Editing a minibinder against bacterial ribosomal protein S23

The starting design was a 72-residue minibinder with a helix and four strands, modelled with its sheet lying against a bacterial target, ribosomal protein S23. Every structure and binding effect described here was predicted by computer rather than measured.

Target sequence: MVRKKIKTFEDLEIWQLGHKLSLIIYKITGKYPRNELFGLISQLRRAAISIPANIVEGYYRNTTKELIQFLYHARGSCGEVIYFLILSRDLNYISEKDYGELRNEYNILIRKITAMINSLKNK

Starting binder: DKERFNRLYEESLKELKEYFGIENDDDIEFEVSFENELGDVAFAFYGKKEKRLAVFVYVNGEVYFYDFPMER

The two are predicted to dock like this:
Amino acid sequence: MVRKKIKTFEDLEIWQLGHKLSLIIYKITGKYPRNELFGLISQLRRAAISIPANIVEGYYRNTTKELIQFLYHARGSCGEVIYFLILSRDLNYISEKDYGELRNEYNILIRKITAMINSLKNK
Amino acid sequence: DKERFNRLYEESLKELKEYFGIENDDDIEFEVSFENELGDVAFAFYGKKEKRLAVFVYVNGEVYFYDFPMER
């Protein structure tokens, strides 16, 4: 079974997922109170877009050590997003349903990145 | 368990050979594997002639494939 050739970072599933989730974050934070524009909205959006951005950075590096560094950064940003989603739910800015779905998606992304990092480093 | 892990390894290696067009196993370096208690598995391979790092990630019942240019 031959997979489609990876020719650009846009072909990477973890990037596609990270990008898709970023678009969702922009959509849901558009419904947040306006007084959060330079607070929680800004912070959550920054964390979300850092994930695909770091994947792109790693893609353009040529060593395993550099790739791992950017994957660590991407995973760290997933953790930040999860915290901001918890906060968003507890402040009643998002529904329990939206929170649960997004948290699950970011957990899956963390698992993929973690598995990739650990397959690349010496155990 | 070990049977599942070995089966996924064999499947990943077969798919990698088709993907890179490799006939000789000596042209592939197996880097490292990963498995956790949730059943997440990953295998990293390096194609020596291609100079590309290939990673198979098994999470949530699905498989994902990544390859990166990599100088060794």

The binder's first three strands covered a target helix from Arg111 to Leu120. Its fourth strand ran past target Leu12, Glu13 and Ile14 toward Tyr59 and Leu67, while its helix met the target's N-terminal tail. Each mutant was made from, and compared with, the best design so far, called the reference.

The first mutant, p.Tyr19Gly, changed a binder helix residue that lay against target Arg3 and Lys5 and hydrogen-bonded with Lys5 and the Ile6 backbone. The predicted takeaway was that binding deteriorated. The mutant could not be placed reliably on the target, so the cause was uncertain, though glycine tends to destabilize helices.

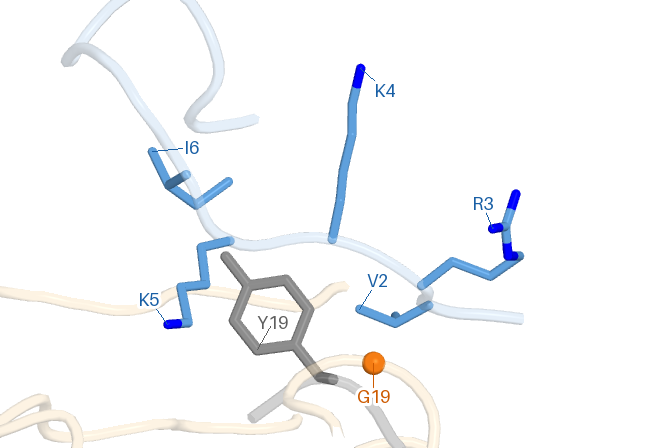
The p.Tyr19Gly site, with the old side chain gray, the new residue orange and target residues, including Arg3, Lys5 and Ile6, blue. The close-ups each come from a single predicted structure, whose polar contacts are dashed; a bond that most other predictions lack is treated as absent in the text.

In the fourth strand, p.Tyr66Asp replaced a ring that touched target Leu12, Glu13, Ile14 and Met116 and hydrogen-bonded to Glu13. Next to the reference, this mutant was predicted to bind better, and the edit was kept. Aspartate hydrogen-bonded to the backbone of target Glu13 and Ile14, while binder Arg52 and Phe65 gained hydrogen bonds to target Ile6 and Glu13, respectively. Backbone amides near the start of a helix suit a carboxylate, which probably explained the gain.

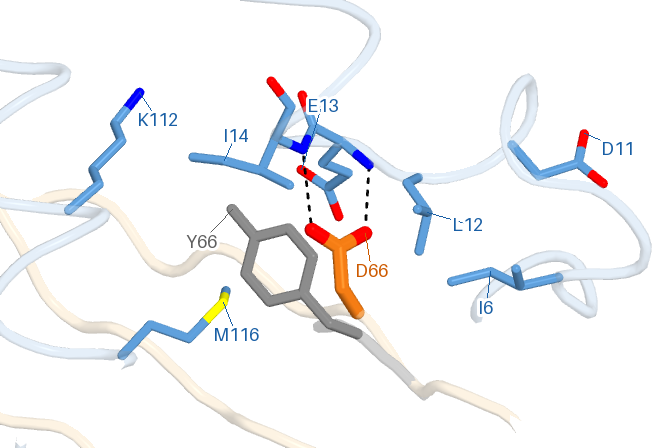
The p.Tyr66Asp edit beside target Leu12, Glu13, Ile14 and Met116.

The edit p.Leu53Val shortened a third-strand side chain resting on target Leu120. Computed recognition of the target was about equal to that of the reference, which stayed. Valine still reached Leu120, apparently doing the same job.

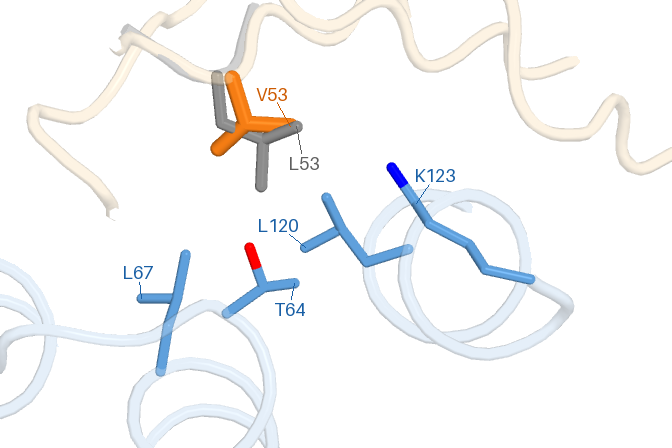
The p.Leu53Val edit near target Leu67 and Leu120.

In p.Glu15Ile/p.Phe65Tyr, the old glutamate formed a salt bridge with target Arg3, and the phenylalanine touched Arg3 and bonded through its backbone to target Glu13. The pair likely made for a looser binder, according to the prediction. Ile15 only grazed target Val2, Tyr65 hydrogen-bonded with Arg3, and the bonds from binder positions 65 and 52 to target Glu13 and Ile6 disappeared. Neither edit could be blamed alone.

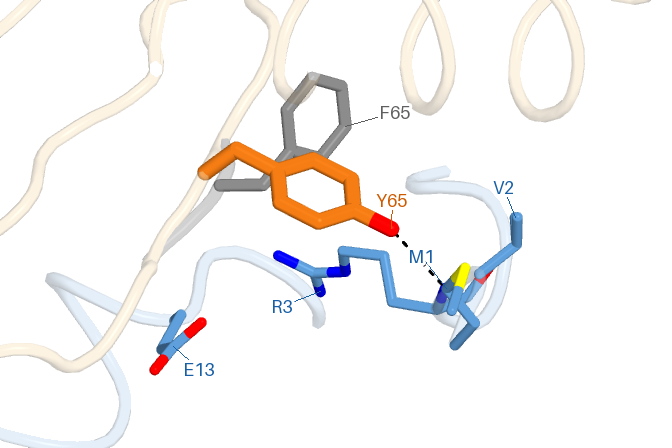
The p.Phe65Tyr edit with target Val2, Arg3 and Glu13.

Next, p.Phe68Leu replaced a fourth-strand ring nestled among target Leu12, Tyr59, Leu67 and Met116. The takeaway was that predicted binding deteriorated sharply. No trustworthy bound arrangement emerged, but leucine may have been too small for this hydrophobic pocket.

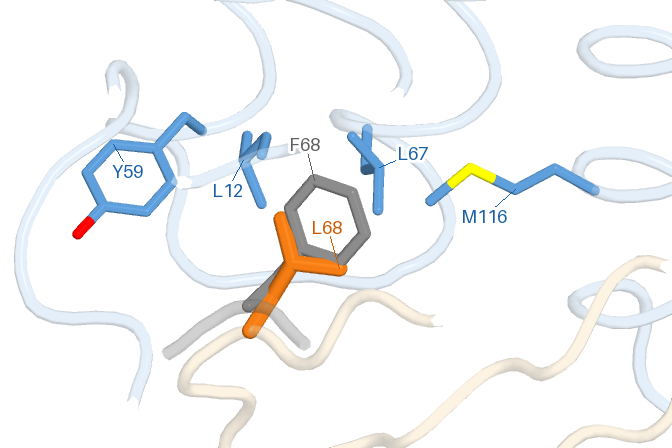
The p.Phe68Leu edit among target Leu12, Tyr59, Leu67 and Met116.

On the same strand, p.Tyr64Ser exchanged a tyrosine that leaned on target Lys112 and hydrogen-bonded to it. Beside the reference, the mutant was computed to bind far better, and it became the new reference. Serine touched target Glu13, and binder Asp66 traded contact with target Ile6 for Ile14. Removing the ring perhaps let the strand settle more comfortably, although the contacts hardly explained so large a gain.

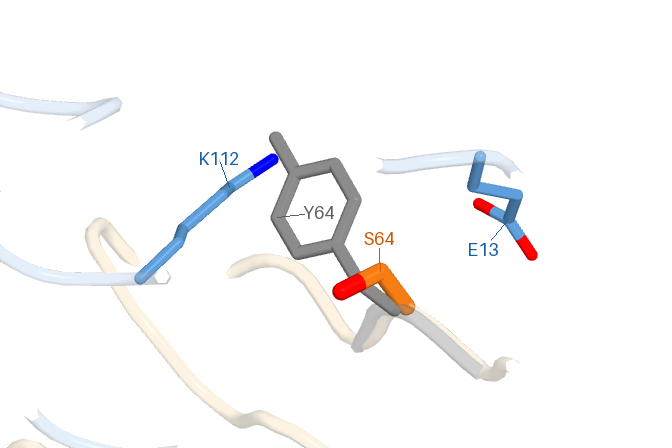
The p.Tyr64Ser edit with target Glu13 and Lys112.

With p.Phe68Met, a flexible chain replaced the ring contacting target Leu12, Tyr59, Leu67 and Met116. Modelled recognition was far poorer than in the reference. Methionine kept Tyr59 and Leu67 but lost Leu12 and Met116, suggesting that it filled only one side of the pocket.

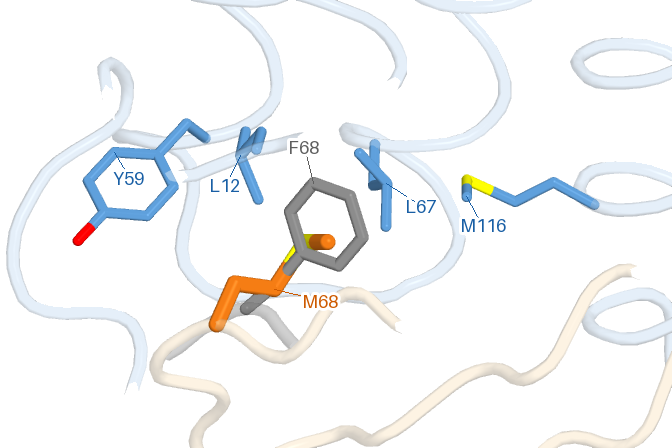
Target Leu12, Tyr59, Leu67 and Met116 around p.Phe68Met.

The edit p.Phe68Ile put a branched side chain in place of the same pocket-filling ring. It was predicted to make a far looser binder than the reference. Isoleucine also reached only target Tyr59 and Leu67, so being hydrophobic was apparently insufficient without the ring's breadth.

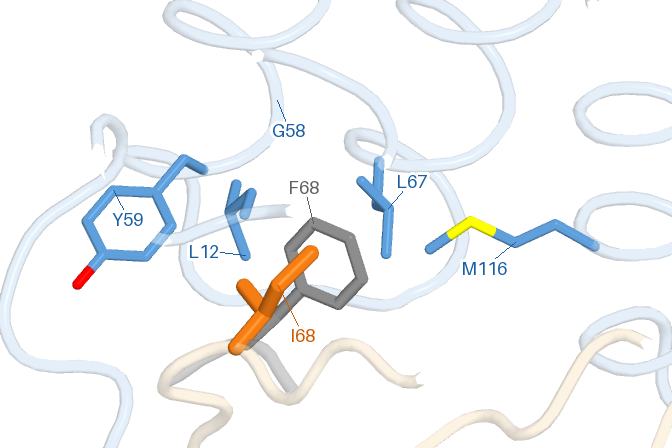
Target Leu12, Tyr59, Leu67 and Met116 around p.Phe68Ile.

In the binder's C-terminal loop, p.Met70Gln changed a residue lying against target Thr63, Thr64 and Leu67. The computed takeaway was that binding held steady, and methionine stayed. Glutamine kept Thr63, lost Leu67 and hydrogen-bonded to Thr64, plausibly an even trade.

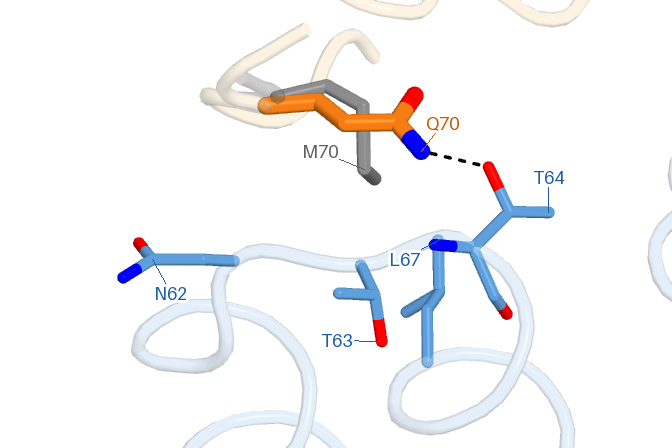
The p.Met70Gln edit beside target Thr63, Thr64 and Leu67.

The mutant p.Tyr19Leu revisited the tyrosine that met target Arg3, Lys5 and the Ile6 backbone. Next to the reference, it was expected to bind worse. Leucine merely brushed target Lys4, and binder Arg52 lost its bond to Ile6. Giving up these tail contacts with little in return may have been the cost.

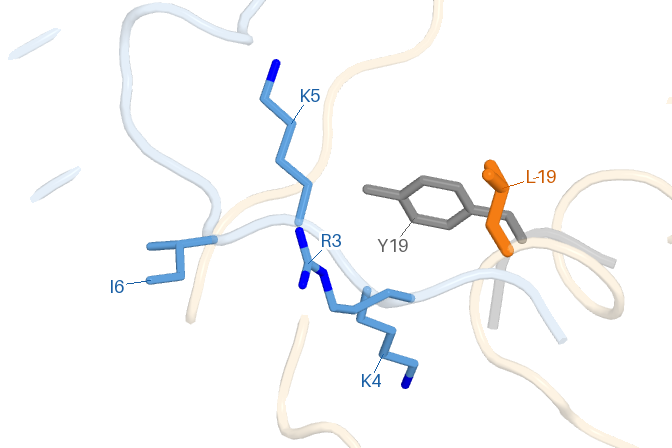
The p.Tyr19Leu edit near target Arg3, Lys4, Lys5 and Ile6.

In the first strand, p.Val32Gly/p.Phe34Tyr changed a valine touching target Ser119, Asn122 and Lys123 and a phenylalanine touching target Ala115, Asn118 and Ser119. Predicted recognition was greatly improved over the reference, and both edits were carried forward. Tyr34 kept the ring's contacts, Gly32 made only faint ones, and binder Ser33 gained a backbone-to-backbone hydrogen bond with target Asn122. The strand may have drawn closer to the helix, but neither edit was tested alone.

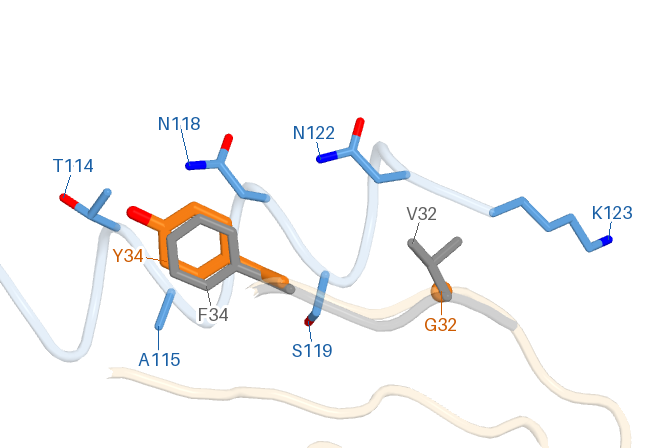
The p.Val32Gly/p.Phe34Tyr edits with target Ala115, Asn118, Ser119 and Asn122.

The pair p.Tyr19Thr/p.Phe20Tyr altered the tyrosine holding target Arg3, Lys5 and Ile6 and a neighbour that skimmed Lys5. It likely made the binder neither tighter nor looser in the model, and was not kept. Neither new residue held a stable contact, but binder Arg52 shifted to touch target Lys7 and hydrogen-bond to target Tyr59. That rearrangement may have offset the lost tail contacts.

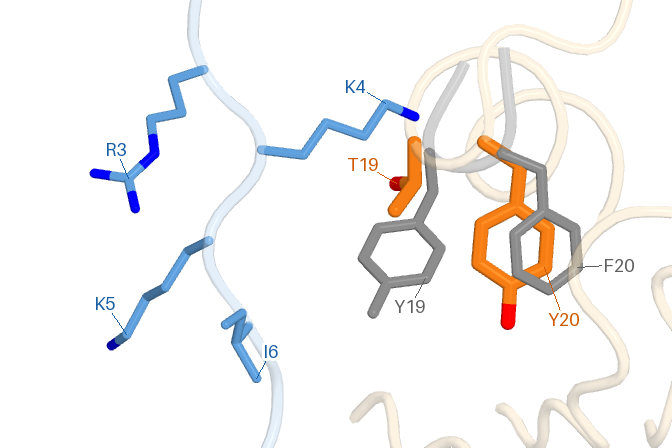
The p.Tyr19Thr/p.Phe20Tyr edits near target Arg3, Lys5 and Ile6.

The edit p.Asp66Arg reversed the charge of the residue bonded to the backbone of target Glu13 and Ile14. The takeaway was that modelled binding deteriorated greatly. Arginine touched target Leu12, Ile14 and Met116, but those backbone bonds vanished, as did the bond from binder Phe65 to Glu13. The likely reason was that an arginine side chain cannot accept hydrogen bonds from amides.

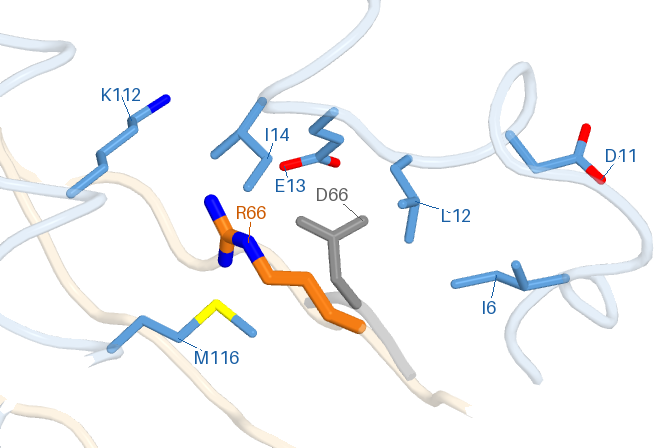
The p.Asp66Arg edit beside target Leu12, Glu13, Ile14 and Met116.

In p.Glu15Tyr/p.Asn60Asp, the old glutamate paired with target Arg3 and the loop asparagine touched target Ile108. Next to the reference, the mutant was predicted to bind about equally well, so it was not adopted. Tyr15 met target Val2 and the Arg3 backbone, while binder Asp60 and Asp66 formed salt bridges with target Arg111 and Arg3, respectively. Gains and losses seemed to balance.

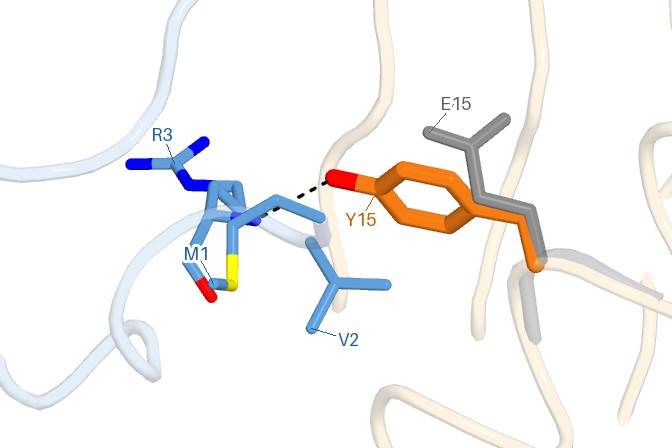
The p.Glu15Tyr edit with target Met1, Val2 and Arg3.

At the binder's C-terminus, p.Arg72Met replaced a residue that scarcely reached target Thr64. Computed recognition roughly matched the reference, which was retained. Methionine made the same glancing contact, suggesting that this position contributed little.

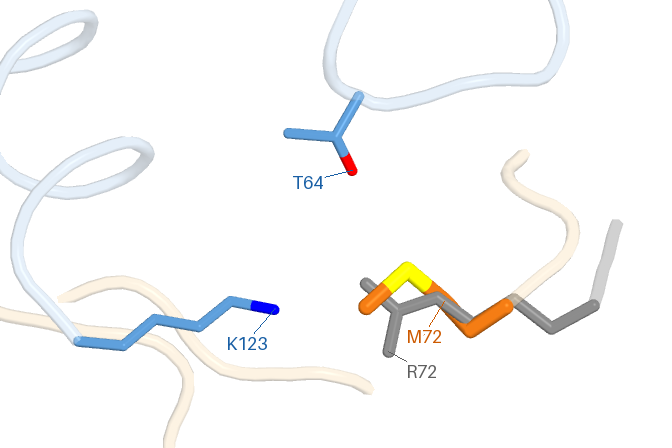
The p.Arg72Met edit near target Thr64 and Lys123.

The mutant p.Asp40Gln/p.Asp66Phe changed a second-strand aspartate paired with target Arg111 and the aspartate bonded to the backbone of target Glu13 and Ile14. Together the edits were expected to make a far looser binder. Gln40 hardly touched Arg111, and Phe66 lay against target Leu12, Glu13, Ile14 and Met116 without the backbone bonds. This fitted a preference for aspartate at binder position 66, though the lost salt bridge may also have mattered.

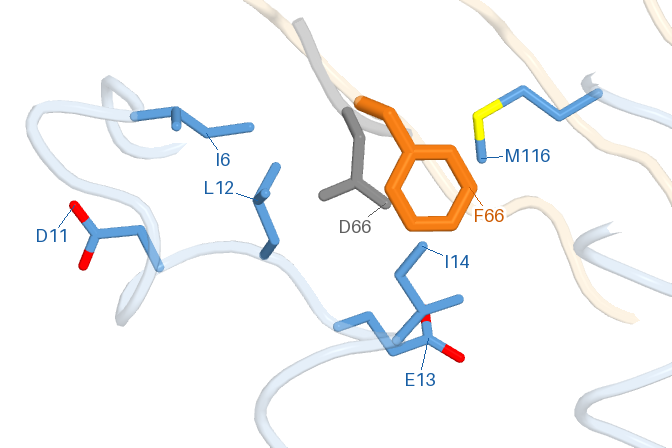
The p.Asp66Phe edit beside target Leu12, Glu13, Ile14 and Met116.

Next, p.Tyr34Asp/p.Ala42Ser changed the ring over target Ala115, Asn118 and Ser119 and a second-strand alanine against Ala115. The predicted takeaway was that binding held steady, leaving the reference in place. Asp34 hydrogen-bonded to Asn118 and Ser42 to the Ala115 backbone, perhaps compensating for the missing ring.

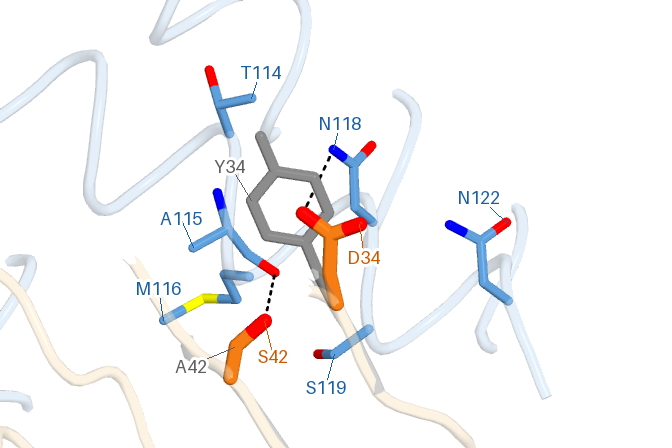
The p.Tyr34Asp/p.Ala42Ser edits with target Ala115, Asn118 and Ser119.

The edit p.Leu38Asp swapped a loop leucine that rested against target Arg111. Beside the reference, the mutant was modelled to bind about equally well, and leucine stayed. Aspartate only grazed Arg111 and formed no salt bridge, so neither side chain appeared important there.

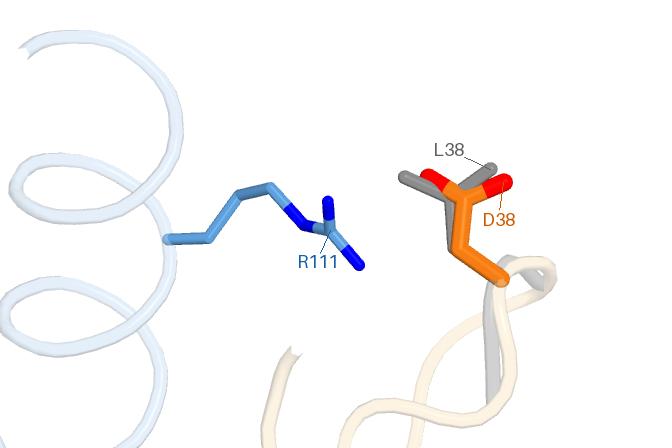
The p.Leu38Asp edit beside target Arg111.

On its own, p.Tyr34Asp replaced the ring covering target Ala115, Asn118 and Ser119. Predicted recognition was about equal to that of the reference, which stood. Aspartate touched Ala115 and hydrogen-bonded to Asn118, apparently making up for the ring without help from a serine at binder position 42.

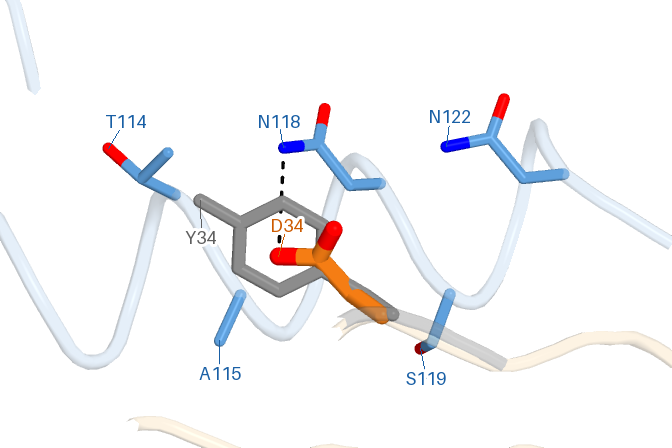
The p.Tyr34Asp edit with target Ala115, Asn118 and Ser119.

The best design overall carried p.Val32Gly/p.Phe34Tyr/p.Tyr64Ser/p.Tyr66Asp. It had a confidently modelled interface and was predicted to bind far better than the start.

Final binder: DKERFNRLYEESLKELKEYFGIENDDDIEFEGSYENELGDVAFAFYGKKEKRLAVFVYVNGEVSFDDFPMER

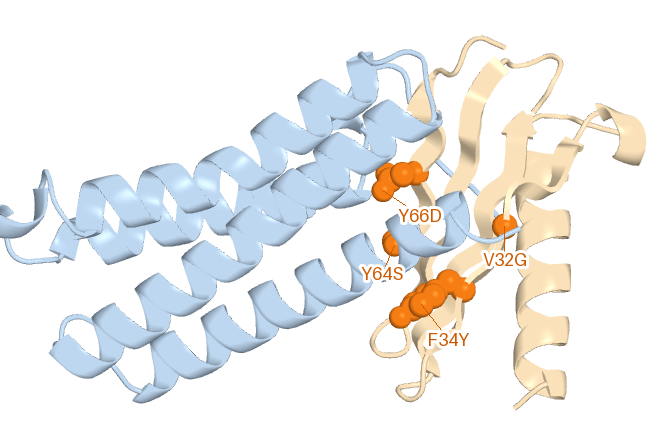
The whole final complex, with the target pale blue, the binder pale orange and side chains that differ from the start as orange spheres.

Against this target, the predictions favored an interface anchored by the binder's fourth strand. They called for phenylalanine at position 68 to span target Leu12, Tyr59, Leu67 and Met116, aspartate at 66 to accept hydrogen bonds from the backbone of target Glu13 and Ile14, and a small serine rather than tyrosine at 64. On the first strand, they favored glycine at 32 together with tyrosine at 34, accompanied by a backbone bond to target Asn122. With that glycine present, aspartate served about as well at 34.

The predictions tolerated the substitutions tried at binder positions 38, 53, 70 and 72. They argued most strongly against leucine, isoleucine or methionine at 68 and disfavored bulky or positive residues at 66. They also cautioned against giving up the hold of binder Glu15 and Tyr19 on the target's tail, a loss that other contacts only sometimes appeared to repay.